Designing a nanobody against a bacterial cupin

A tryptophan on a loop is the landmark of this site on the target, a bacterial cupin domain-containing protein. All structures and binding effects described here came from computation rather than measurement.

Target sequence: MRSDTEAPPTQRVGTAARNQSCWRPRWDSRRAAEAETPAEEPAGSALSPTARVEKINLAEKLSRFSEHWTPKVVGELNGQQVKLAKLLGPFVWHHHESEDELFLVVKGRLRMELRDRTVELEPGEFLIVPRGVEHRPVADEEVQVLLFEPASTLNTGNVRSELTAEHLERL

Starting nanobody: EVQLVESGGGVVQPGGSLRLSCVASRIGYRMPMVAWYRQTPGNQRDWLATINYEGFASYADSVKGRFTVSRDNAKNTVYLQMNSLRPEDTALYYCRDLWYQYWGQGTLVTVSS

Folding the sequences together gives this model.
């Protein structure tokens, strides 16, 4: 598994009329200021807030590629990326200086090797490798994983170049 | 900065064989994980095979049984052996370093009578 790089949900808030705000964490939106809409705009307005809420089907995205060890970005939130990858065989020992990295198994079995022990993951299980921890993902048969990590995470760990990270394919 | 350099491309008849080589431009860089791709005009690059430093390899279904990726760590070289070549294997072939995500320049393989 290539560690990669590259790099945060109101409620209503009611508007309160119409007024205010501020901002919420997370999941948002801009709050919108005045929520009053004079006339209903057609569906498909470029600024409709719900037009960007789309379901991601992992199996469908995973069906679009066959290469191993090359993560694909399928979502972004709060400066973090959701990526999918297919892994087969051992990767290389590495660590990330500044990023923690989540590995969740979608299908298959992943063996995460650490220098002092090994952790096995089945579908529906995940672990988080903290920054600074050396690890090597190993897959005896093809495993499909979801990764969640900052957009800044580099696939080479602590090395940057103009060819790193921002070259990941988005699906 | 590391570049990968492919070589060994050329013209070969259908049914023939060819071996491509991939080396790093930086002396001493050991290429921890390398993949081979190919590309025809107007199309995306297709993944073919991946090999790690210890020699573990995986293959796309389209080339299993005809192509073999291997490496000689004493020569710091990765190879793609292509057998039973067909006209549809005509493409520009690239090696890619998966550690730093560098691409090579490509070497052209033409399969024609």
């Amino acid at each position: 598994m290539r560690s990669d790089t590259e790099a945060p949900p109101t409620q209503r808030v009611g508007t309160a009329a119409r007024n205010q705000s501020c901002w919420r964490p997370r999941w948002d939106s801009r709050r919108a200021a005045e929520a009053e809409t004079p006339a209903e705009e057609p569906a498909g307005s470029a600024l409709s807030p719900t037009a960007r809420v789309e379901k991601i089907n992992l199996a469908e995205k995973l069906s679009r590629f066959s290469e191993h060890w090359t993560p694909k970005v399928v979502g972004e939130l709060n400066g973090q990326q959701v990526k999918l990858a297919k892994l087969l065989g051992p990767f290389v020992w590495h660590h990330h200086e500044s990023e923690d990295e989540l590995f969740l198994v979608v299908k298959g079995r992943l063996r995460m090797e650490l220098r002092d022990r090994t952790v096995e993951l089945e579908p529906g299980e995940f672990l988080i490798v903290p920054r600074g921890v050396e690890h090597r993902p190993v897959a005896d048969e093809e495993v499909q994983v979801l990764l969640f990590e900052p957009a800044s995470t580099l696939n080479t760990g602590n090395v940057r170049s103009e060819l790193t990270a921002e070259h990941l394919e988005r699906l | 900065e590391v570049q990968l350099v492919e070589s060994g491309g050329g013209v070969v008849q259908p049914g023939g064989s060819l071996r491509l080589s991939c080396v790093a431009s930086r002396i001493g860089y050991r290429m921890p994980m390398v993949a081979w791709y190919r590309q025809t005009p107007g199309n995306q690059r297709d993944w073919l095979a991946t090999i790690n430093y210890e020699g573990f390899a995986s293959y796309a279904d389209s080339v299993k049984g005809r192509f073999t990726v291997s490496r000689d760590n004493a020569k710091n070289t990765v190879y793609l052996q292509m057998n039973s070549l067909r006209p549809e294997d005509t493409a520009l072939y690239y090696c890619r370093d998966l550690w730093y995500q560098y691409w090579g320049q490509g070497t052209l393989v033409t399969v024609s009578s």

Residues are numbered sequentially along each chain, not by an antibody scheme. At the start, the binder's three recognition loops all reached the target. In CDR1, Met33 lay against target Trp69 and Phe91; in CDR2, Phe56 covered target Leu88, Gly89 and Pro90; and in CDR3, Trp99 met target Val92, His94 and Thr156. From the framework, Tyr37 and Trp47 rested on target Glu67, and Ser58 hydrogen-bonded to target His68.

1. Once Asn52 to Leu was introduced in CDR2, the nanobody became a far tighter predicted binder. The asparagine had hydrogen-bonded to the backbone of target Pro90, whereas leucine packed against both Pro90 and Trp69. Covering these rings with a nonpolar side chain was probably worth more than the hydrogen bond. As the pose shifted, binder Gln101 reached target Leu168 and binder Trp47 left target His68. This mutant became the current lead.

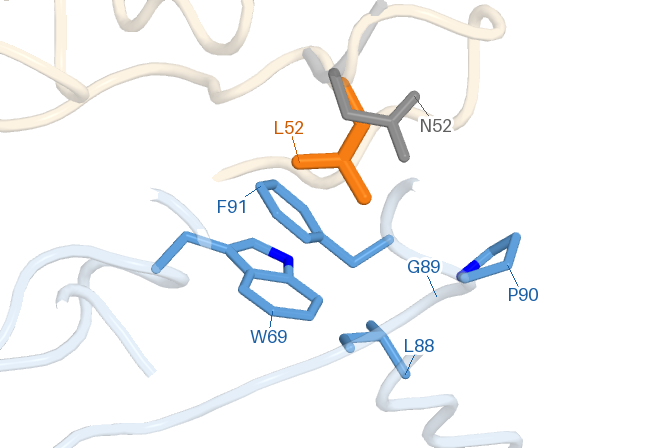
Asn52 to Leu near target Trp69, Pro90 and Phe91, with the old binder laid onto the new pose, the old side chain gray, the new one orange and target residues blue. Dashes in these pictures mark polar contacts in a single prediction; the discussion ignores those that don't recur across predictions.

2. In the Gln101 to Gly mutant, the modelled bond with the target was weaker than in the current lead. This CDR3 glutamine had leaned on target Leu168, while glycine kept no steady contact and the binder shifted. Lost packing, perhaps with a looser loop, could explain the cost.

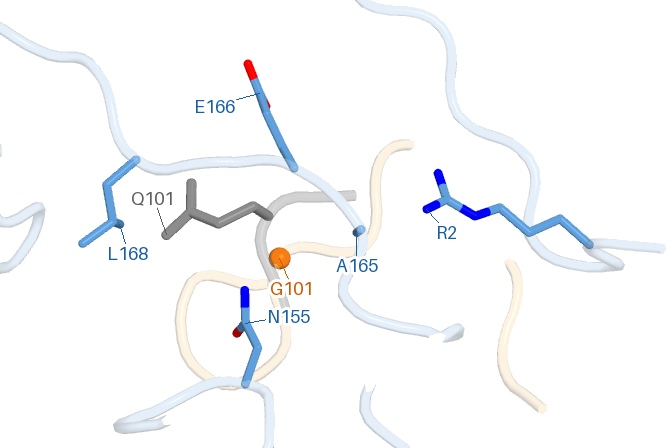
Gln101 to Gly, with target Ala165, Glu166 and Leu168.

3. The short version for Leu98 to Gln in CDR3: likely much worse binding. Leucine had packed against target Trp69; in a shifted pose, glutamine hydrogen-bonded to neighbouring Thr70 instead. A polar contact apparently could not repay the loss of hydrophobic cover on the tryptophan.

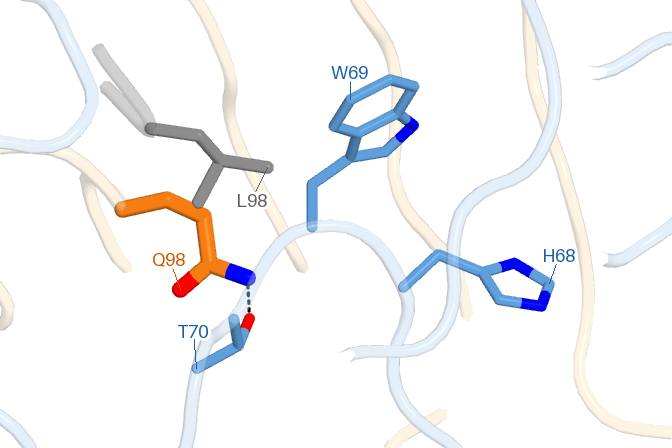
Leu98 to Gln, with target His68, Trp69 and Thr70.

4. Relative to the current lead, Met33 to Thr in CDR1 greatly weakened the predicted association. Methionine had spanned target Trp69 and Phe91, and the mutant could not be placed reliably on the target. Its contacts were therefore unknown, but short, polar threonine seems a poor substitute for a long, flexible chain between aromatic rings.

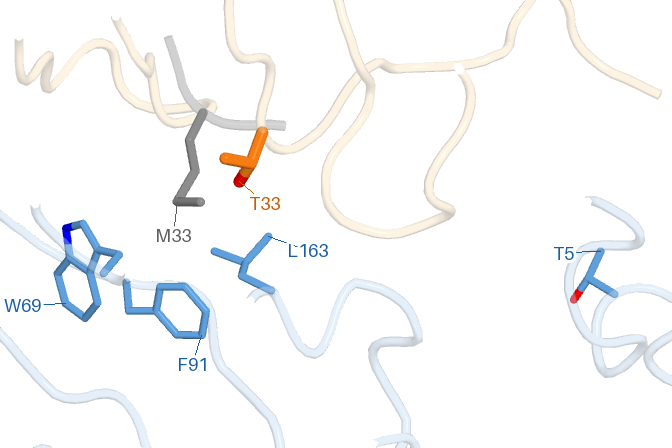
Met33 to Thr, with target Trp69 and Phe91.

5. Owing to Gln101 to Asp in CDR3, the modelled complex weakened sharply. The binder moved, and packing on target Leu168 gave way to a glancing contact with target Pro25. Like glycine, aspartate may have lacked the reach, and its charge may have added a penalty near a nonpolar residue.

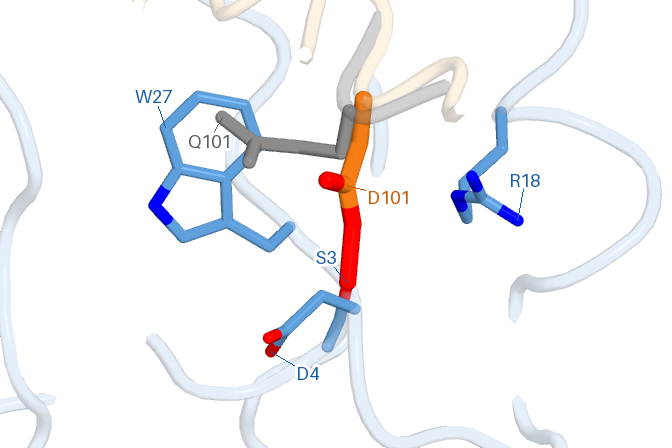
Gln101 to Asp, with target Ser3, Asp4, Arg18 and Trp27, the old binder laid onto the new pose.

6. Predicted affinity following Leu98 to Val turned out much lower. The pose shifted, and where leucine had rested on target Trp69, valine only grazed Trp69 and Thr70. Together with the glutamine mutant, this suggested that the position needed length as well as nonpolar character.

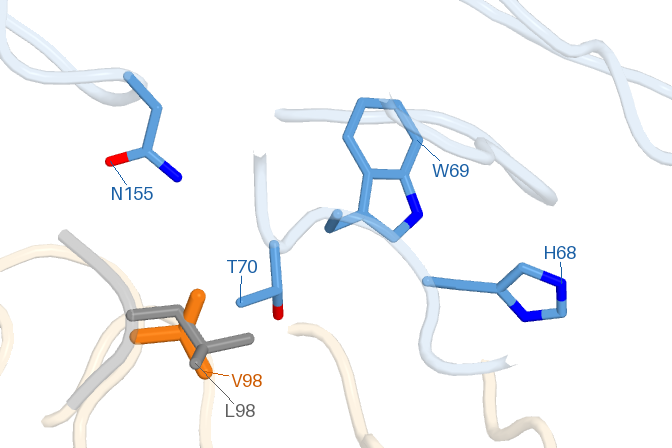
Leu98 to Val, with target His68, Trp69 and Thr70.

7. Once Trp99 to Phe was introduced in CDR3, the nanobody was predicted to bind far more weakly. In the current lead, the tryptophan packed against target Glu6 and Phe91 and hydrogen-bonded to Gln11. Phenylalanine, smaller and without a hydrogen-bond donor, met target Arg2 and Phe91. The accompanying shift also parted binder Gln101 from target Leu168 and binder Arg96 from target Lys72, so the cost may have extended beyond the ring itself.

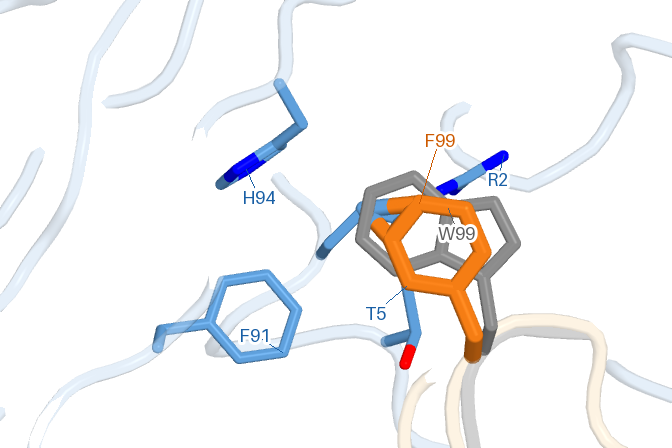
Trp99 to Phe, with target Arg2, Phe91 and His94, the old binder laid onto the new pose.

8. In the Tyr102 to Val mutant, the computed bond was about as strong as in the current lead. This CDR3 position lost its contact with target Leu163. As the binder shifted, however, its Arg30 met target Ala7, its Tyr37 met target Glu67, and its Arg96 left the like-charged target Lys72. These changes may have balanced out, and the replacement was not kept.

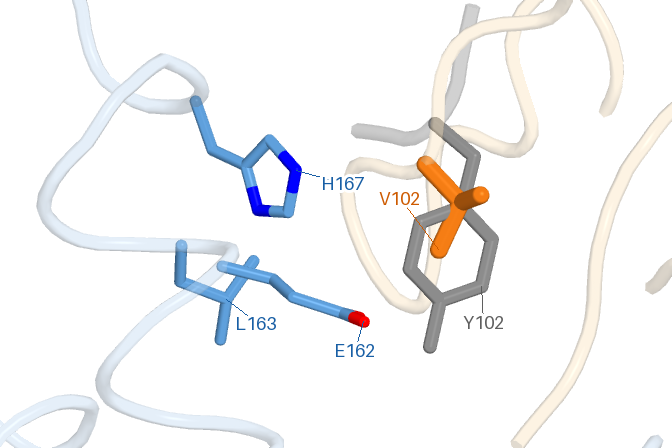
Tyr102 to Val, with target Glu162, Leu163 and His167.

9. The short version for Leu52 to Trp: likely far worse binding. Leucine had fitted against target Trp69 and Pro90, but with tryptophan no trustworthy pose emerged. The bulky ring may simply have been too large for this spot.

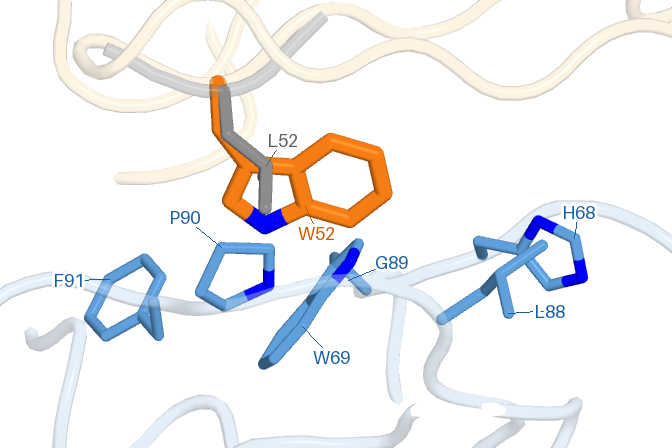
Leu52 to Trp, with target Trp69, Pro90 and Phe91, the mutant laid onto the earlier design's pose.

10. Relative to the current lead, Arg96 to Leu in CDR3 severely weakened the modelled association. Arginine had sat close to target Lys72, so removing its positive charge might have been expected to relieve repulsion. Instead, the mutant had no dependable placement, a result the arginine's contacts did not explain.

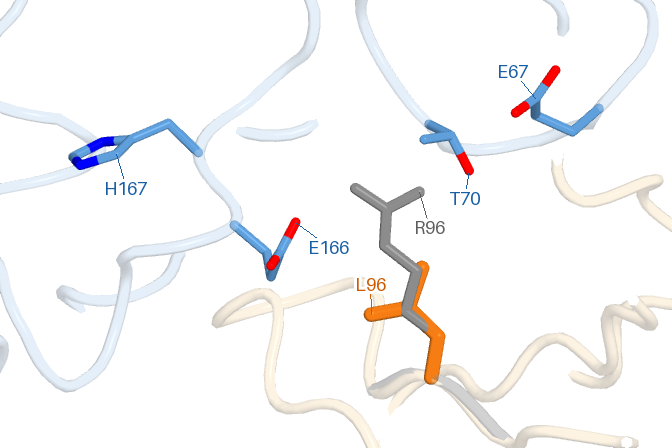
Arg96 to Leu, with target Glu67, Thr70 and Glu166, the mutant laid onto the earlier design's pose.

11. Owing to Arg30 to Glu in CDR1, the predicted complex weakened. Arginine had held no steady contact, and glutamate, in a shifted pose, merely brushed target Gln11 and Arg12. Reversing the charge may have mattered, but such faint contacts offered no clear reason.

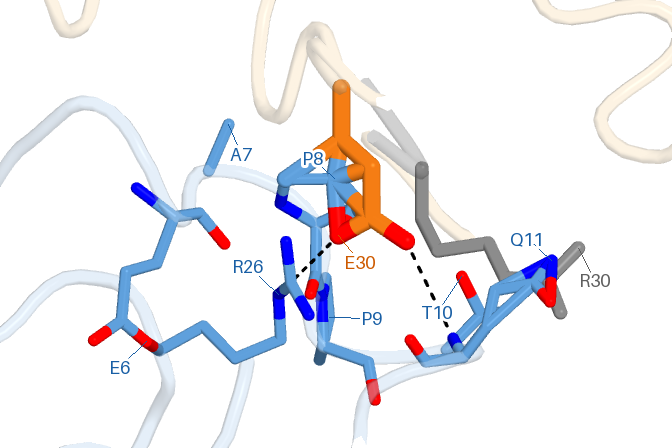
Arg30 to Glu, with target Glu6 through Gln11 and Arg26.

12. Computed affinity following Leu52 to Gln turned out far lower. Glutamine traded packing on target Trp69 and Pro90 for a hydrogen bond to the Pro90 backbone, like the original asparagine. In the shifted pose, binder Arg96 left target Lys72 for a salt bridge with Glu67, binder Tyr37 and Trp99 gained target Glu67 and Val159 respectively, and binder Gln101 lost target Leu168. The new contacts apparently could not make up for the lost packing.

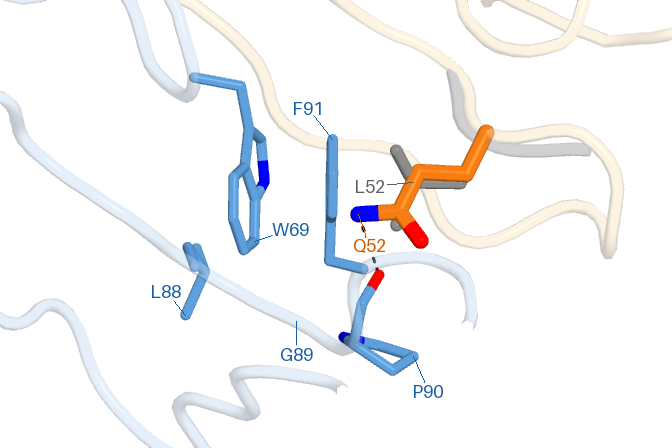
Leu52 to Gln, with target Trp69, Pro90 and Phe91, the old binder laid onto the new pose.

13. Once Phe56 to Tyr was introduced in CDR2, the nanobody became a weaker predicted binder. Both rings lay over target Leu88, Gly89 and Pro90, although the pose shifted. The unchanged contacts left the loss unexplained; possibly the added hydroxyl was poorly accommodated beside this nonpolar patch.

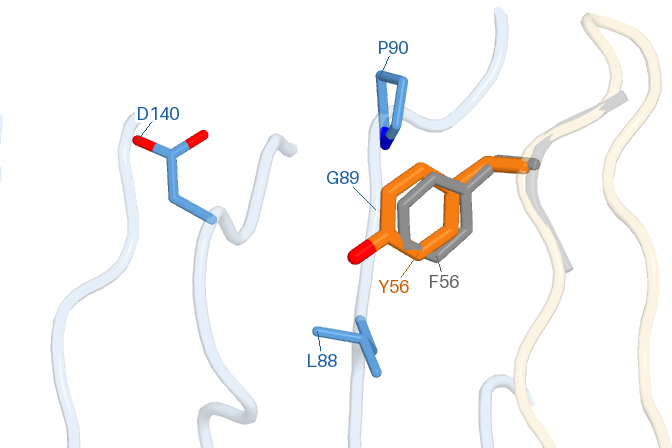
Phe56 to Tyr, with target Leu88, Gly89, Pro90 and Asp140.

14. In the Arg96 to Gly mutant, the expected bond with the target was weaker than in the current lead. The like-charge pairing with target Lys72 disappeared, but glycine made no lasting contact and the binder adopted a different pose. Since leucine had also cost predicted binding, arginine may have helped to shape CDR3 or supplied a useful charge.

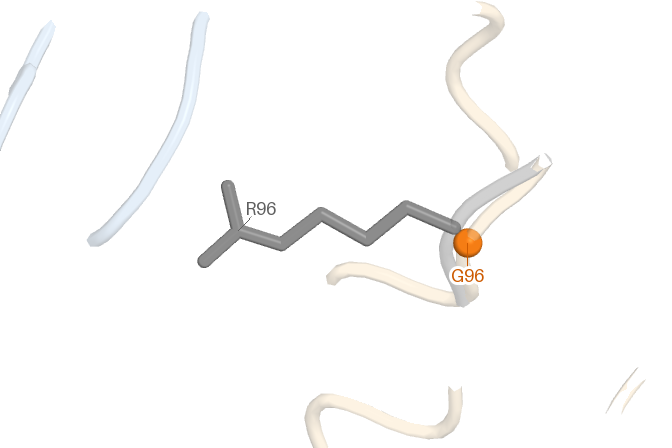
Arg96 to Gly, with the old binder laid onto the new pose and no target residue close enough to draw.

15. The short version for Leu52 to Ile: likely much worse binding. Leucine's fit against target Trp69 and Pro90 gave way to an uncertain placement of the whole binder. Isoleucine is the same size and similarly hydrophobic but branches nearer the backbone, so shape probably mattered as well as chemistry.

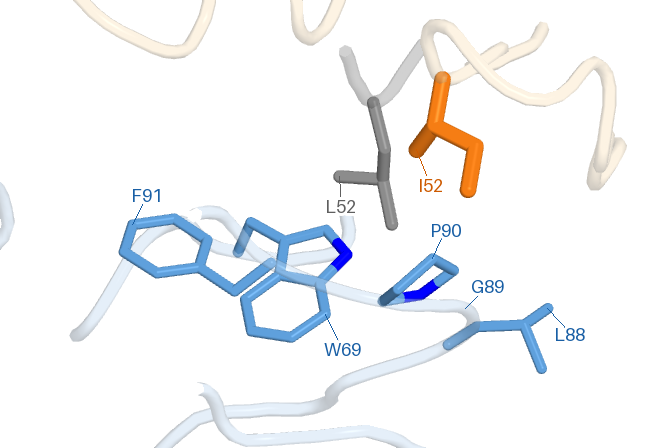
Leu52 to Ile, with target Trp69 and Leu88 through Phe91.

16. Relative to the current lead, Arg30 to Trp in CDR1 strengthened the predicted association. Where arginine had found no steady partner, tryptophan packed against target Val92, and a shift in pose brought binder Pro32 onto target Phe91. Unlike charged arginine or glutamate, the broad ring plausibly extended the hydrophobic interface. This mutant became the current lead.

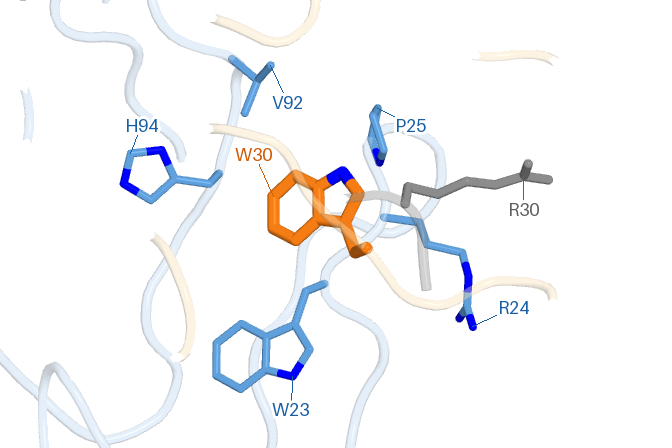
Arg30 to Trp, with target Trp23, Val92 and His94, the old binder laid onto the new pose.

The best design overall carried Asn52 to Leu and Arg30 to Trp. It was predicted to bind far better than the starting nanobody, and its interface was modelled with confidence.

Final nanobody: EVQLVESGGGVVQPGGSLRLSCVASRIGYWMPMVAWYRQTPGNQRDWLATILYEGFASYADSVKGRFTVSRDNAKNTVYLQMNSLRPEDTALYYCRDLWYQYWGQGTLVTVSS

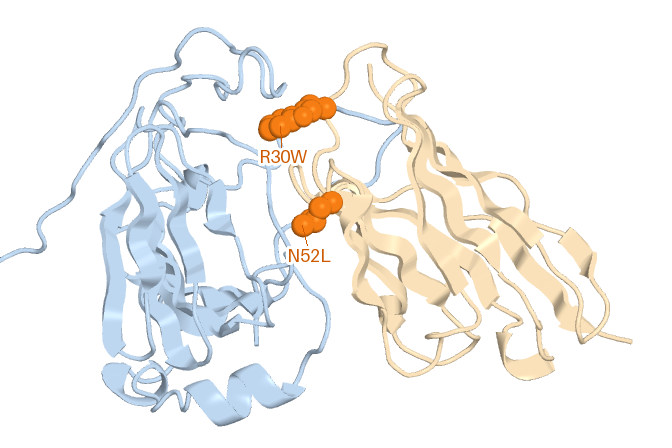
The whole final complex, with the target pale blue, the binder pale orange and the side chains of binder Trp30 and Leu52 as orange spheres.

The predictions favoured a binder that covered target Trp69 and the stretch from Leu88 to Val92 with well-fitted nonpolar side chains. On the binder, that meant leucine at 52 and 98, flexible methionine at 33, phenylalanine at 56 and tryptophan at 30 and 99. Around this core, they favoured binder Gln101, which reached target Leu168, and binder Arg96, which in the final model formed a salt bridge with target Glu169 while staying near Lys72. Framework Tyr37 and Ser58 hydrogen-bonded to target Glu67 and His68, though their importance was not tested. Binder position 102 tolerated valine in place of tyrosine.

The predictions argued against trading packing on target Trp69 for hydrogen bonds, shortening binder residues 33, 98, 99 or 101, placing acids at 30 or 101, or removing Arg96 merely because a like charge lay nearby. Fit seemed to count alongside hydrophobicity: neither tryptophan nor isoleucine could stand in for binder Leu52, and even an added hydroxyl on Phe56 lowered the predicted affinity.